Q: The target is a sporulation protein from Oscillospiraceae, possibly just one domain: MNKRNKDGGGFLRDFDCRQPVIEFTGNRNAVIYGCKGVAEYGEDVIRVNTGSLIVSFFGKNLELKSLNTTTLEIGGFINDVQFTY

The starting design is an antibody Fv: VH: DVQLQESGPSLVKPSQTLSLTCSVTGDTIPVNLYSWIRKFPGNRLEYMGYVLGEVQTDYNPSLKSRISITRDTSKNQYYLDLNSVTTEDTATYYCANRGVRYWGQGTLVTVSA VL: DIVLTQSPATLSVTPGNSVSLSCRASQSIDNYLHWYQQKSHESPRLLIKYASQRISGIPSRFSGSGSGTDFTLSINSVETEDFGMYFCQQRLNLLGTFGGGTKLEIK

Computed backbone of the complex, before any changes:
């Protein structure tokens, strides 16, 4: 029924704290918060380990713009994103 | 135009440490993957390990107890140290970057008394 | 550890004939398999990425197929310049392991 205000707020906050966050700027830039490391690094594919998920970025001229222990930034043309376990 | 050049001794005695340098020119990628691979006399390839930026490094489990891969960003150089070598470590050693897209020409290292 | 088994170890062929080289993985690697050629006194050269995608500049007589655990590199009408070593490599993770190689030689 109409429970969205009360239920949605708390659940959204808990969800954000427990899962990686991915921010896209169009299809040319993505920032991943909460990453554990890089599983694959090529011009066409970058795969990122986030713990329970592998996030795969497919495209052209992909590169890491920055990388630290919890966050990474991908630039290039991003054509597709796939989630696997 | 990325170019990679391996350098170091061509002869190392058993029980010593094998130390090689990969010098890189033309790399414009802010965070890049650098790998060491070797080819044994029987034409078998072995992926030895990598360094990615300043935060992620991993090694082939068969070498983990005696291998170190490091970098010097001010010199744009990448280093391989392999401790306690034996004659079985005789191989041609390659550095490569970005998932083995660009390879150096390789340097033969012989381990002999 | 992901183990790649290449077969045969040596393949003798008369130029003009076609061949197939096998690579089998010990567990599923989806399509994260690459094929390399290495001629004498050269560094390895990437031929096929992601099981079937031919690299720009590689002759069309080279093709790759397969997914999961069984992969094939096919060379249609072998030419004299094709003799040498062929390696598969898995790239499911950054510690990409190589197969043992297949030597392609003149019969």

How does it sit?

A: The structures and binding effects described here are predictions, however plausible, and none is measured. Numbering is sequential along each chain; antibody residues are marked VH or VL, and unmarked ones are the target's.

VH Val31, VH Leu52 and VH Val55 cover a largely hydrophobic patch around Val38, Tyr41, Leu64 and Leu67. VH Arg98 hydrogen-bonds to the target backbone, VL Leu94 lies against Ala39, and basic side chains pair with Glu40, Glu43 and Asp44. This is our first template, meaning the best design so far.

Q: Is the design with VH Arg98 to Phe and VL Leu92 to Gly better, worse or the same?

A: Worse, by prediction. Phenylalanine cannot reproduce arginine's hydrogen bonds to the Gly42 and Leu62 backbone, and VL Gly92 loses a backbone bond to Arg47. The salt bridge from VL Arg91 to Glu40 also goes.

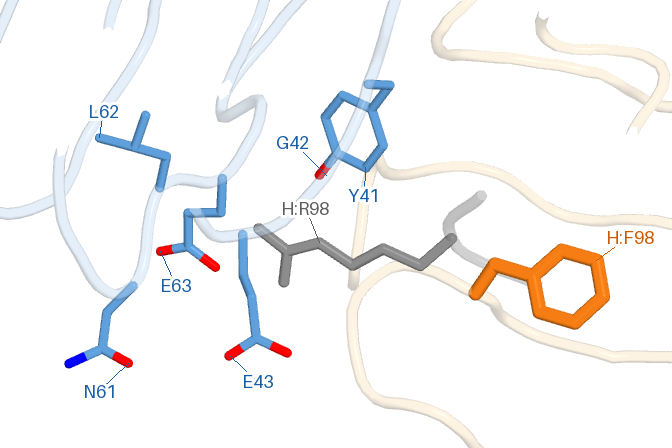
VH Arg98 to Phe near Gly42, Glu43 and Leu62, with the old side chain gray, the new orange and target residues blue. Here and below, any dashes link polar atoms that lie close in one sampled model; the text follows the consensus of the predictions, so the two can differ.

Q: With VH Asn32 to Pro and VL Tyr32 to Arg, would the complex be more or less stable?

A: More stable in the model, so this becomes the template. VL residue 32 trades packing against Arg47 for a salt bridge with Glu40, which VL Arg91 gives up. That pairing may outweigh repulsion from nearby Arg47, though VH Pro32, without lasting contact, could help by stiffening its loop.

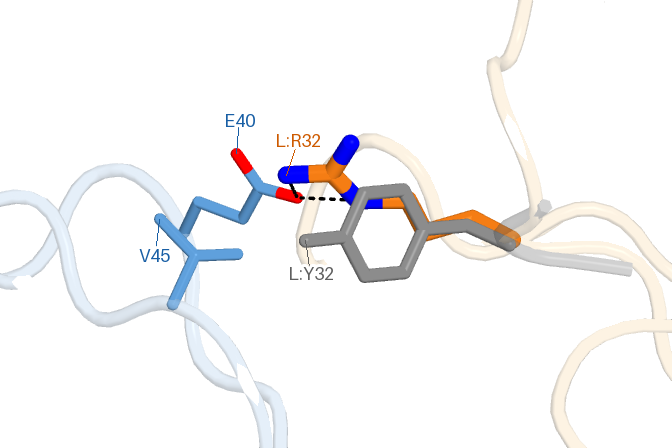
VL Tyr32 to Arg near Glu40 and Val45, with the old binder overlaid on the new pose.

Q: Do VH Gln56 to Phe and VL Asn93 to Lys make a poorer binder?

A: No, a predicted equivalent, so the template stays. The ring adds contact with Cys35, Lys36 and Leu67 but sacrifices a hydrogen bond to the Val38 backbone, perhaps an even trade. VL residue 93 only grazes Ala39 either way.

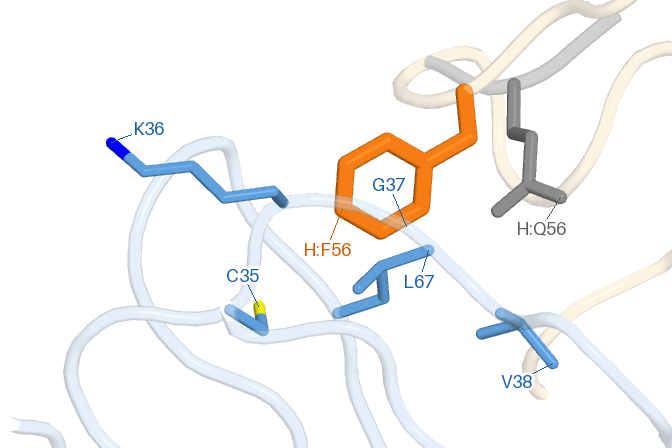
VH Gln56 to Phe beside Cys35, Lys36, Val38 and Leu67.

Q: Would VH Leu52 to Tyr and VL Lys49 to Val strengthen the grip?

A: No, the predicted grip is far weaker. No reliable pose emerges, so explanations are tentative: tyrosine may crowd leucine's hydrophobic site, and valine cannot keep lysine's salt bridge to Glu43.

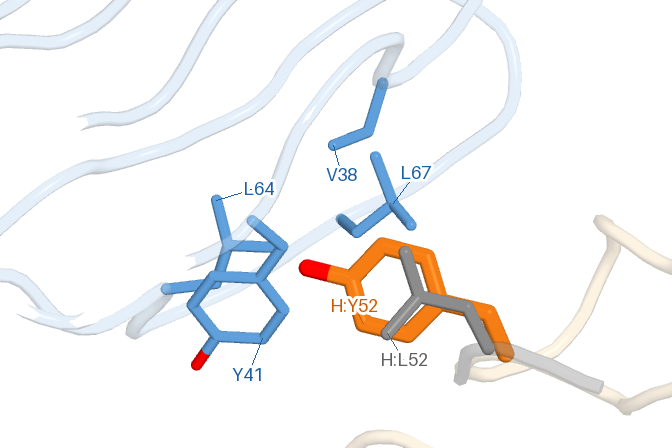
VH Leu52 to Tyr, overlaid on the earlier pose, near Val38, Tyr41, Leu64 and Leu67.

Q: How do VH Leu52 to Ile and VL Tyr50 to Phe affect the bound state?

A: It is stabilised in the prediction, and both enter the template. Isoleucine keeps Val38, Tyr41 and Leu67 while releasing Leu64, and phenylalanine settles against hydrophobic Val45. VH Val31 regains backbone hydrogen bonds with Tyr41 and Leu64, suggesting a better seated loop.

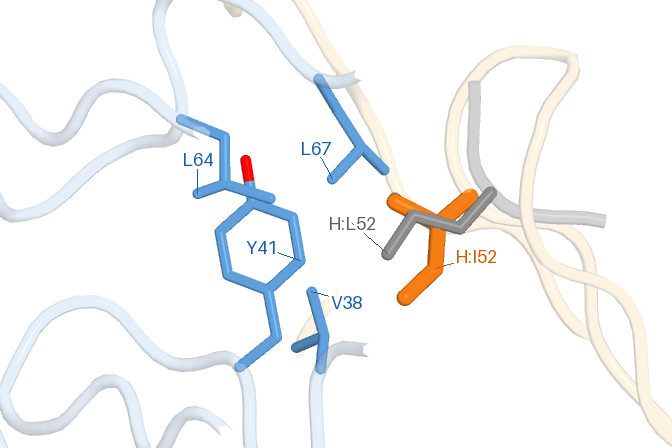
VH Leu52 to Ile among Val38, Tyr41, Leu64 and Leu67.

Q: Is VH Pro30 to Asn with VL Arg32 to Tyr better, worse or the same?

A: Predicted binding is far worse. Asparagine adds hydrogen bonding to Glu63 and tyrosine to Arg47, but the Glu40 salt bridge disappears. The new bonds apparently cannot repay the loss of that charge pair, proline's rigidity, or both.

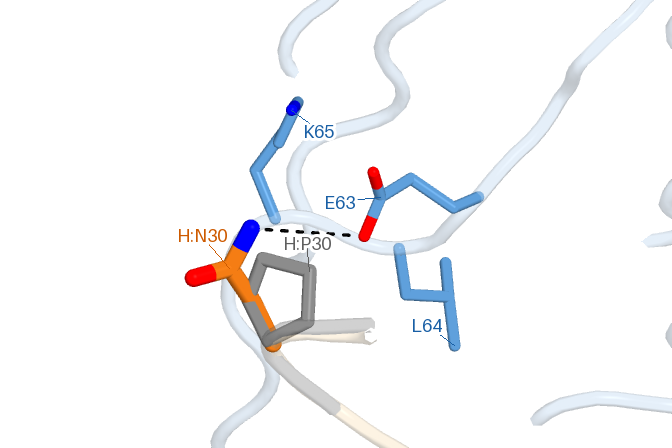
VH Pro30 to Asn beside Glu63, Leu64 and Lys65.

Q: If VH Ile29 to Arg and VH Ile52 to Leu went in, would the complex be more or less stable?

A: About equally stable, as modelled, and neither is kept. Arginine merely brushes Glu63. Leucine recovers Leu64 and VL Leu94 gains a backbone bond with Ala39, possibly offsetting the backbone bonds VH Val31 loses.

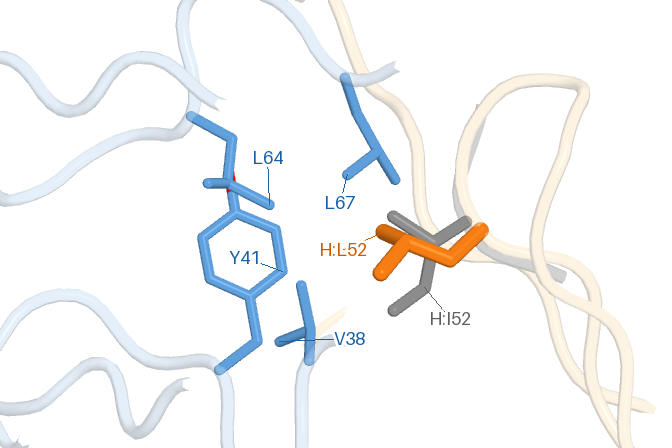
VH Ile52 to Leu among Val38, Tyr41, Leu64 and Leu67.

Q: Is the design with VL Arg91 to Ile and VL Leu94 to Gly a poorer binder?

A: Yes, it is expected to be poorer. VL residue 91 hardly reaches Glu40 before or after, so the likelier cost is removing leucine's packing against Ala39 and Glu40.

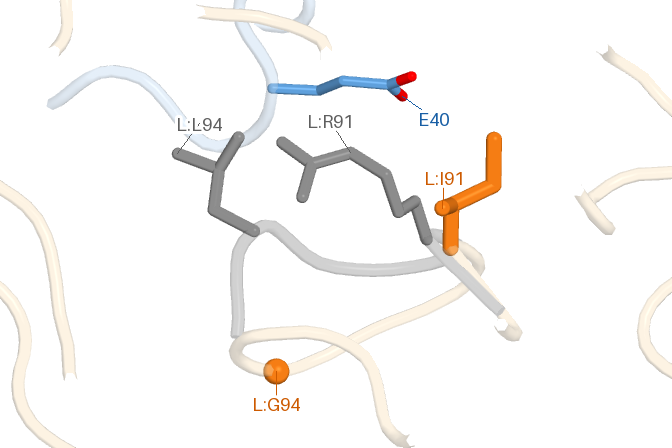
VL Leu94 to Gly and VL Arg91 to Ile near Glu40, with the old binder overlaid on the new pose.

Q: Would VH Arg98 to Ser and VL Phe50 to Tyr tighten the grip?

A: No, predicted binding stays roughly level, and the template stands. Serine abandons arginine's contacts with Tyr41 through Glu43 and Leu62. Tyrosine exchanges Val45 packing for a hydrogen bond to Glu40, which may compensate.

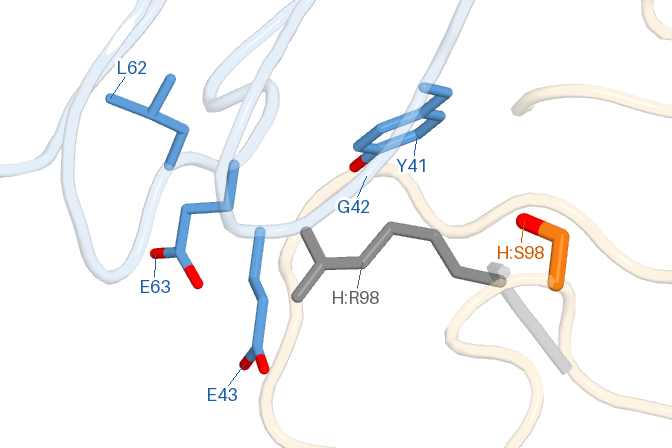
VH Arg98 to Ser near Tyr41, Gly42, Glu43 and Leu62.

Q: How would you characterise the impact of VH Pro32 to Ser and VH Arg98 to Gly?

A: The modelled bound state is greatly destabilised. Glycine loses arginine's contacts, while serine only skims Tyr41 and Leu64. VH Pro30 also leaves Glu63 and Lys65, and VH Val31 loses its bond to Tyr41, so added loop flexibility may be responsible.

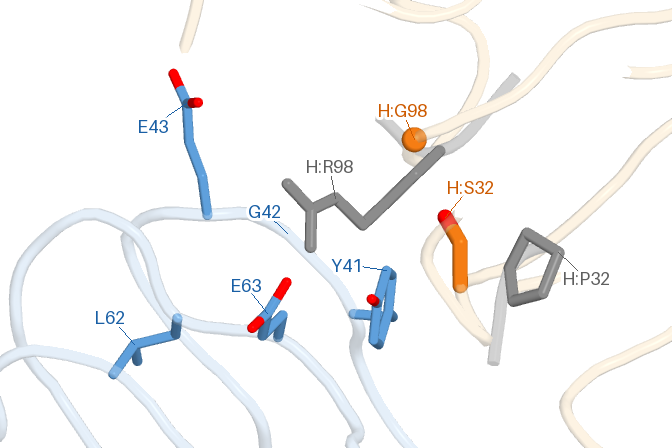
VH Arg98 to Gly and VH Pro32 to Ser near Tyr41, Glu43 and Leu62.

Q: Is VH Gly99 to Met with VL Leu94 to Trp better, worse or the same as the template?

A: Worse, as computed. Methionine reaches Gly42 and Glu43, but VH Arg98 loses Gly42 and VL Lys49 its bridge to Glu43, suggesting competition for space. Tryptophan retains Glu40 but lets go of Ala39.

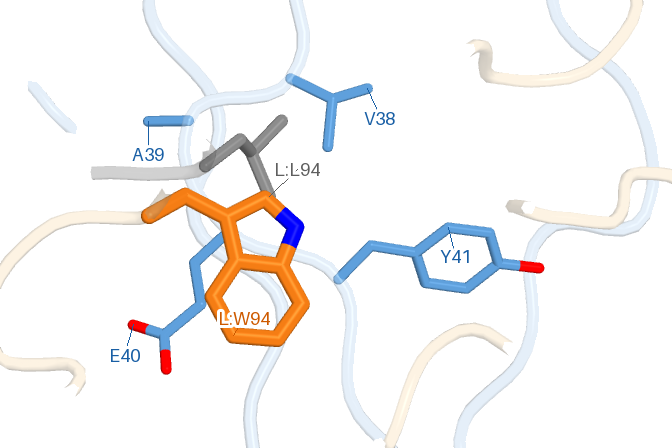
VL Leu94 to Trp beside Val38, Ala39, Glu40 and Tyr41.

Q: Would VH Gly99 to Val and VL Leu94 to His leave the complex more or less stable?

A: Less stable, by prediction. Histidine keeps none of leucine's packing. Valine adds little contact, and VH Arg98 comes away from Tyr41 and Gly42, again hinting that a side chain here disturbs its neighbour.

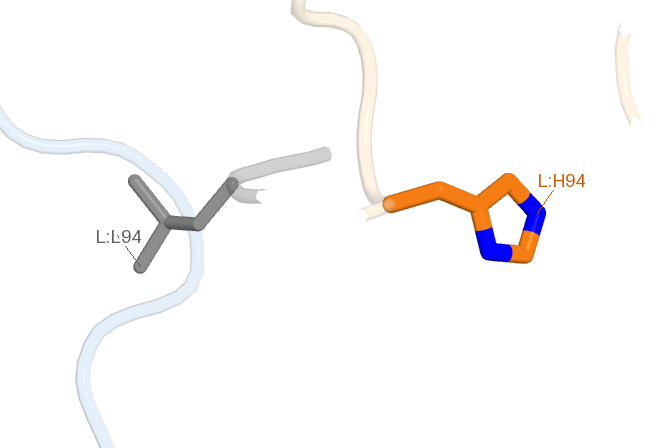
VL Leu94 to His, with the old binder overlaid on the new pose and no target residue near enough to draw.

Q: Do VH Leu33 to Ala and VL Phe50 to Asn give a poorer binder?

A: No, an equivalent one in the model, and neither is adopted. Alanine still meets Tyr41, whereas asparagine gives up Val45 and VL Lys49 loses Glu43. The contacts do not clearly explain this tolerance.

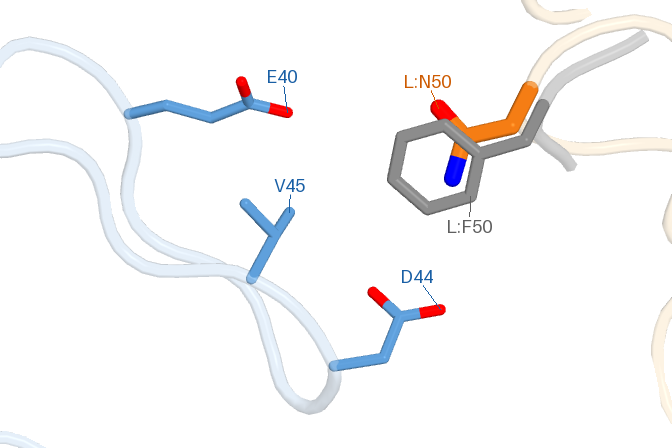
VL Phe50 to Asn near Glu40, Asp44 and Val45.

Q: Would VH Ile52 to Val and VL Lys49 to Arg strengthen binding?

A: No, they weaken the predicted grip. The shorter valine no longer reaches Val38, and arginine pairs with Asp44 where lysine also engages Glu43. Either loss could matter, conservative as these substitutions look.

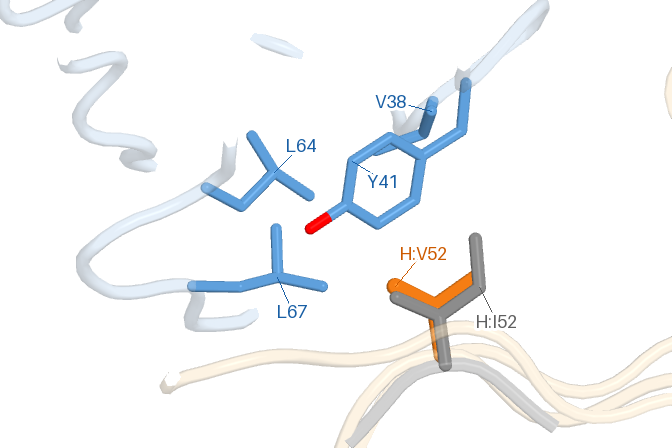
VH Ile52 to Val among Val38, Tyr41, Leu64 and Leu67.

Q: What do VH Val100 to Leu and VL Asn93 to Ser do to the bound state?

A: They are predicted to stabilise it, and both join the template. The contacts offer no explanation: before and after, VH residue 100 has no persistent target contact and VL residue 93 just grazes Ala39. An effect on loop shape is possible.

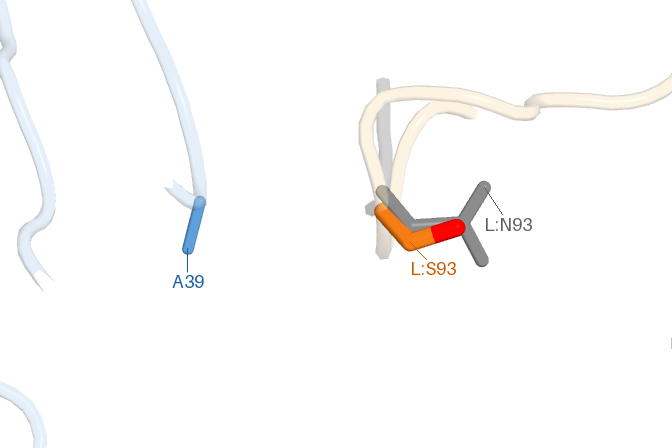
VL Asn93 to Ser beside Ala39.

Q: Is VH Ile52 to Ser with VL Arg32 to Asn better, worse or the same?

A: Far worse in the prediction. Small, polar serine forfeits the packing against Val38, Tyr41 and Leu67, and neutral asparagine loses the Glu40 salt bridge. The antibody shifts position, plausibly because these anchors are gone.

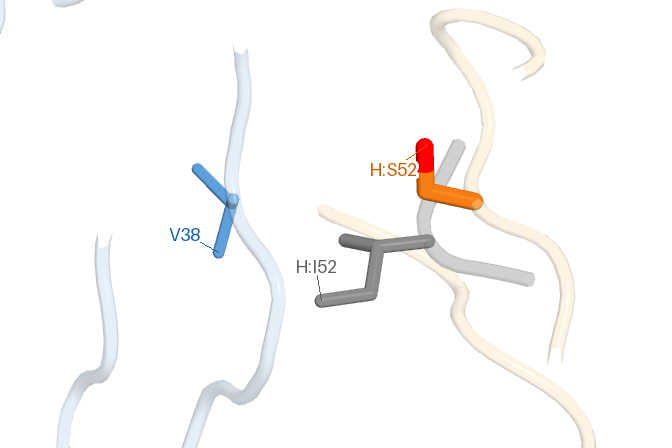
VH Ile52 to Ser near Val38, with the old binder overlaid on the new pose.

Q: With VH Val31 to Glu and VH Gln56 to Arg, is the complex more or less stable?

A: Much less stable, as computed, with no dependable pose to inspect. Glutamate may force a charge against Leu64 and Leu67, where valine rests, and arginine may disrupt glutamine's bond to the Val38 backbone.

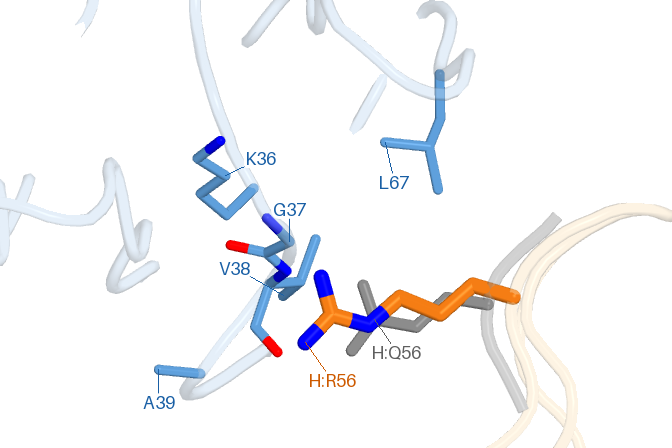
VH Gln56 to Arg, overlaid on the earlier pose, near Lys36, Gly37 and Val38.

Q: Is the design with VH Arg98 to Lys and VL Leu94 to Gln a poorer binder?

A: Yes, predicted to be far poorer. Lysine holds Tyr41 and Leu62 but loses Gly42 and Glu43. Glutamine replaces leucine's packing with hydrogen bonds to the Ala39 and Tyr41 backbone, which may not repay the cost of shedding water.

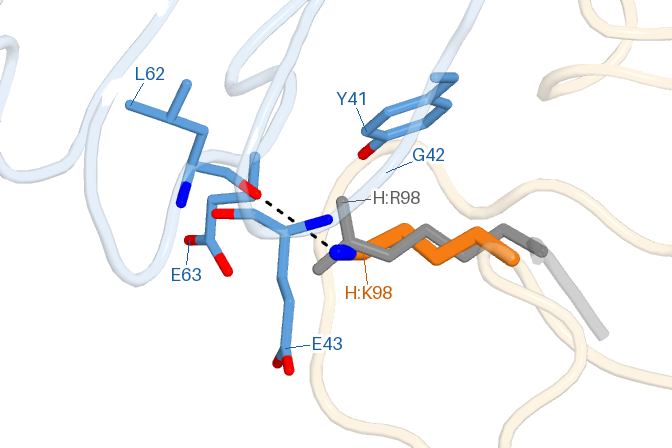
VH Arg98 to Lys near Tyr41, Gly42, Glu43 and Leu62.

Q: Which design is best overall?

A: The one carrying VH Asn32 to Pro, VH Leu52 to Ile, VH Val100 to Leu, VL Tyr32 to Arg, VL Tyr50 to Phe and VL Asn93 to Ser. Its interface is confidently modelled, and its predicted binding is far better than the starting design's.

Its sequence is: VH: DVQLQESGPSLVKPSQTLSLTCSVTGDTIPVPLYSWIRKFPGNRLEYMGYVIGEVQTDYNPSLKSRISITRDTSKNQYYLDLNSVTTEDTATYYCANRGLRYWGQGTLVTVSA VL: DIVLTQSPATLSVTPGNSVSLSCRASQSIDNRLHWYQQKSHESPRLLIKFASQRISGIPSRFSGSGSGTDFTLSINSVETEDFGMYFCQQRLSLLGTFGGGTKLEIK

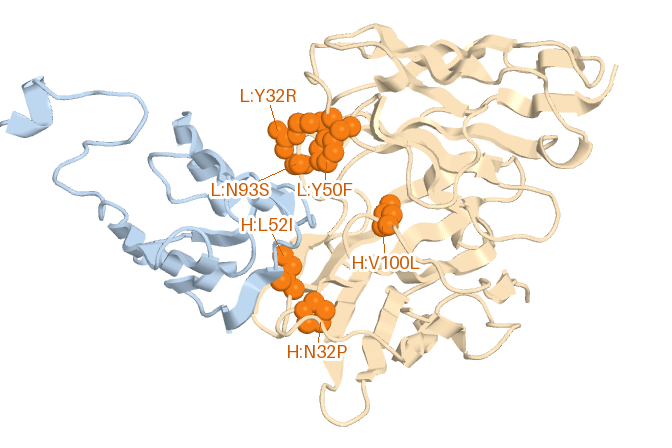
The final complex, with the target pale blue, the binder pale orange and side chains differing from the start as orange spheres.

Q: What does this target want from a binder?

A: The substitutions come in pairs, so individual roles are inferred. On the hydrophobic patch, the predictions favor valine at VH 31 and isoleucine or leucine at VH 52, flanked by VH Pro30 and VH Val55. Along the acidic stretch, they favor VL Arg32 facing Glu40 and VL Lys49 facing Glu43 and Asp44, with VL Leu94 against Ala39 and Glu40. VH Arg98 beside VH Gly99 suits the backbone around Gly42, although VH Ser98 is tolerated alongside VL Tyr50.

They disfavor designs that shrink VH 52 or make it aromatic, charge VH 31, neutralise VL 32 or VL 49, enlarge VH 99 or replace VL Leu94. Extra hydrogen bonds are no assurance of better predicted binding when packing or a salt bridge is lost.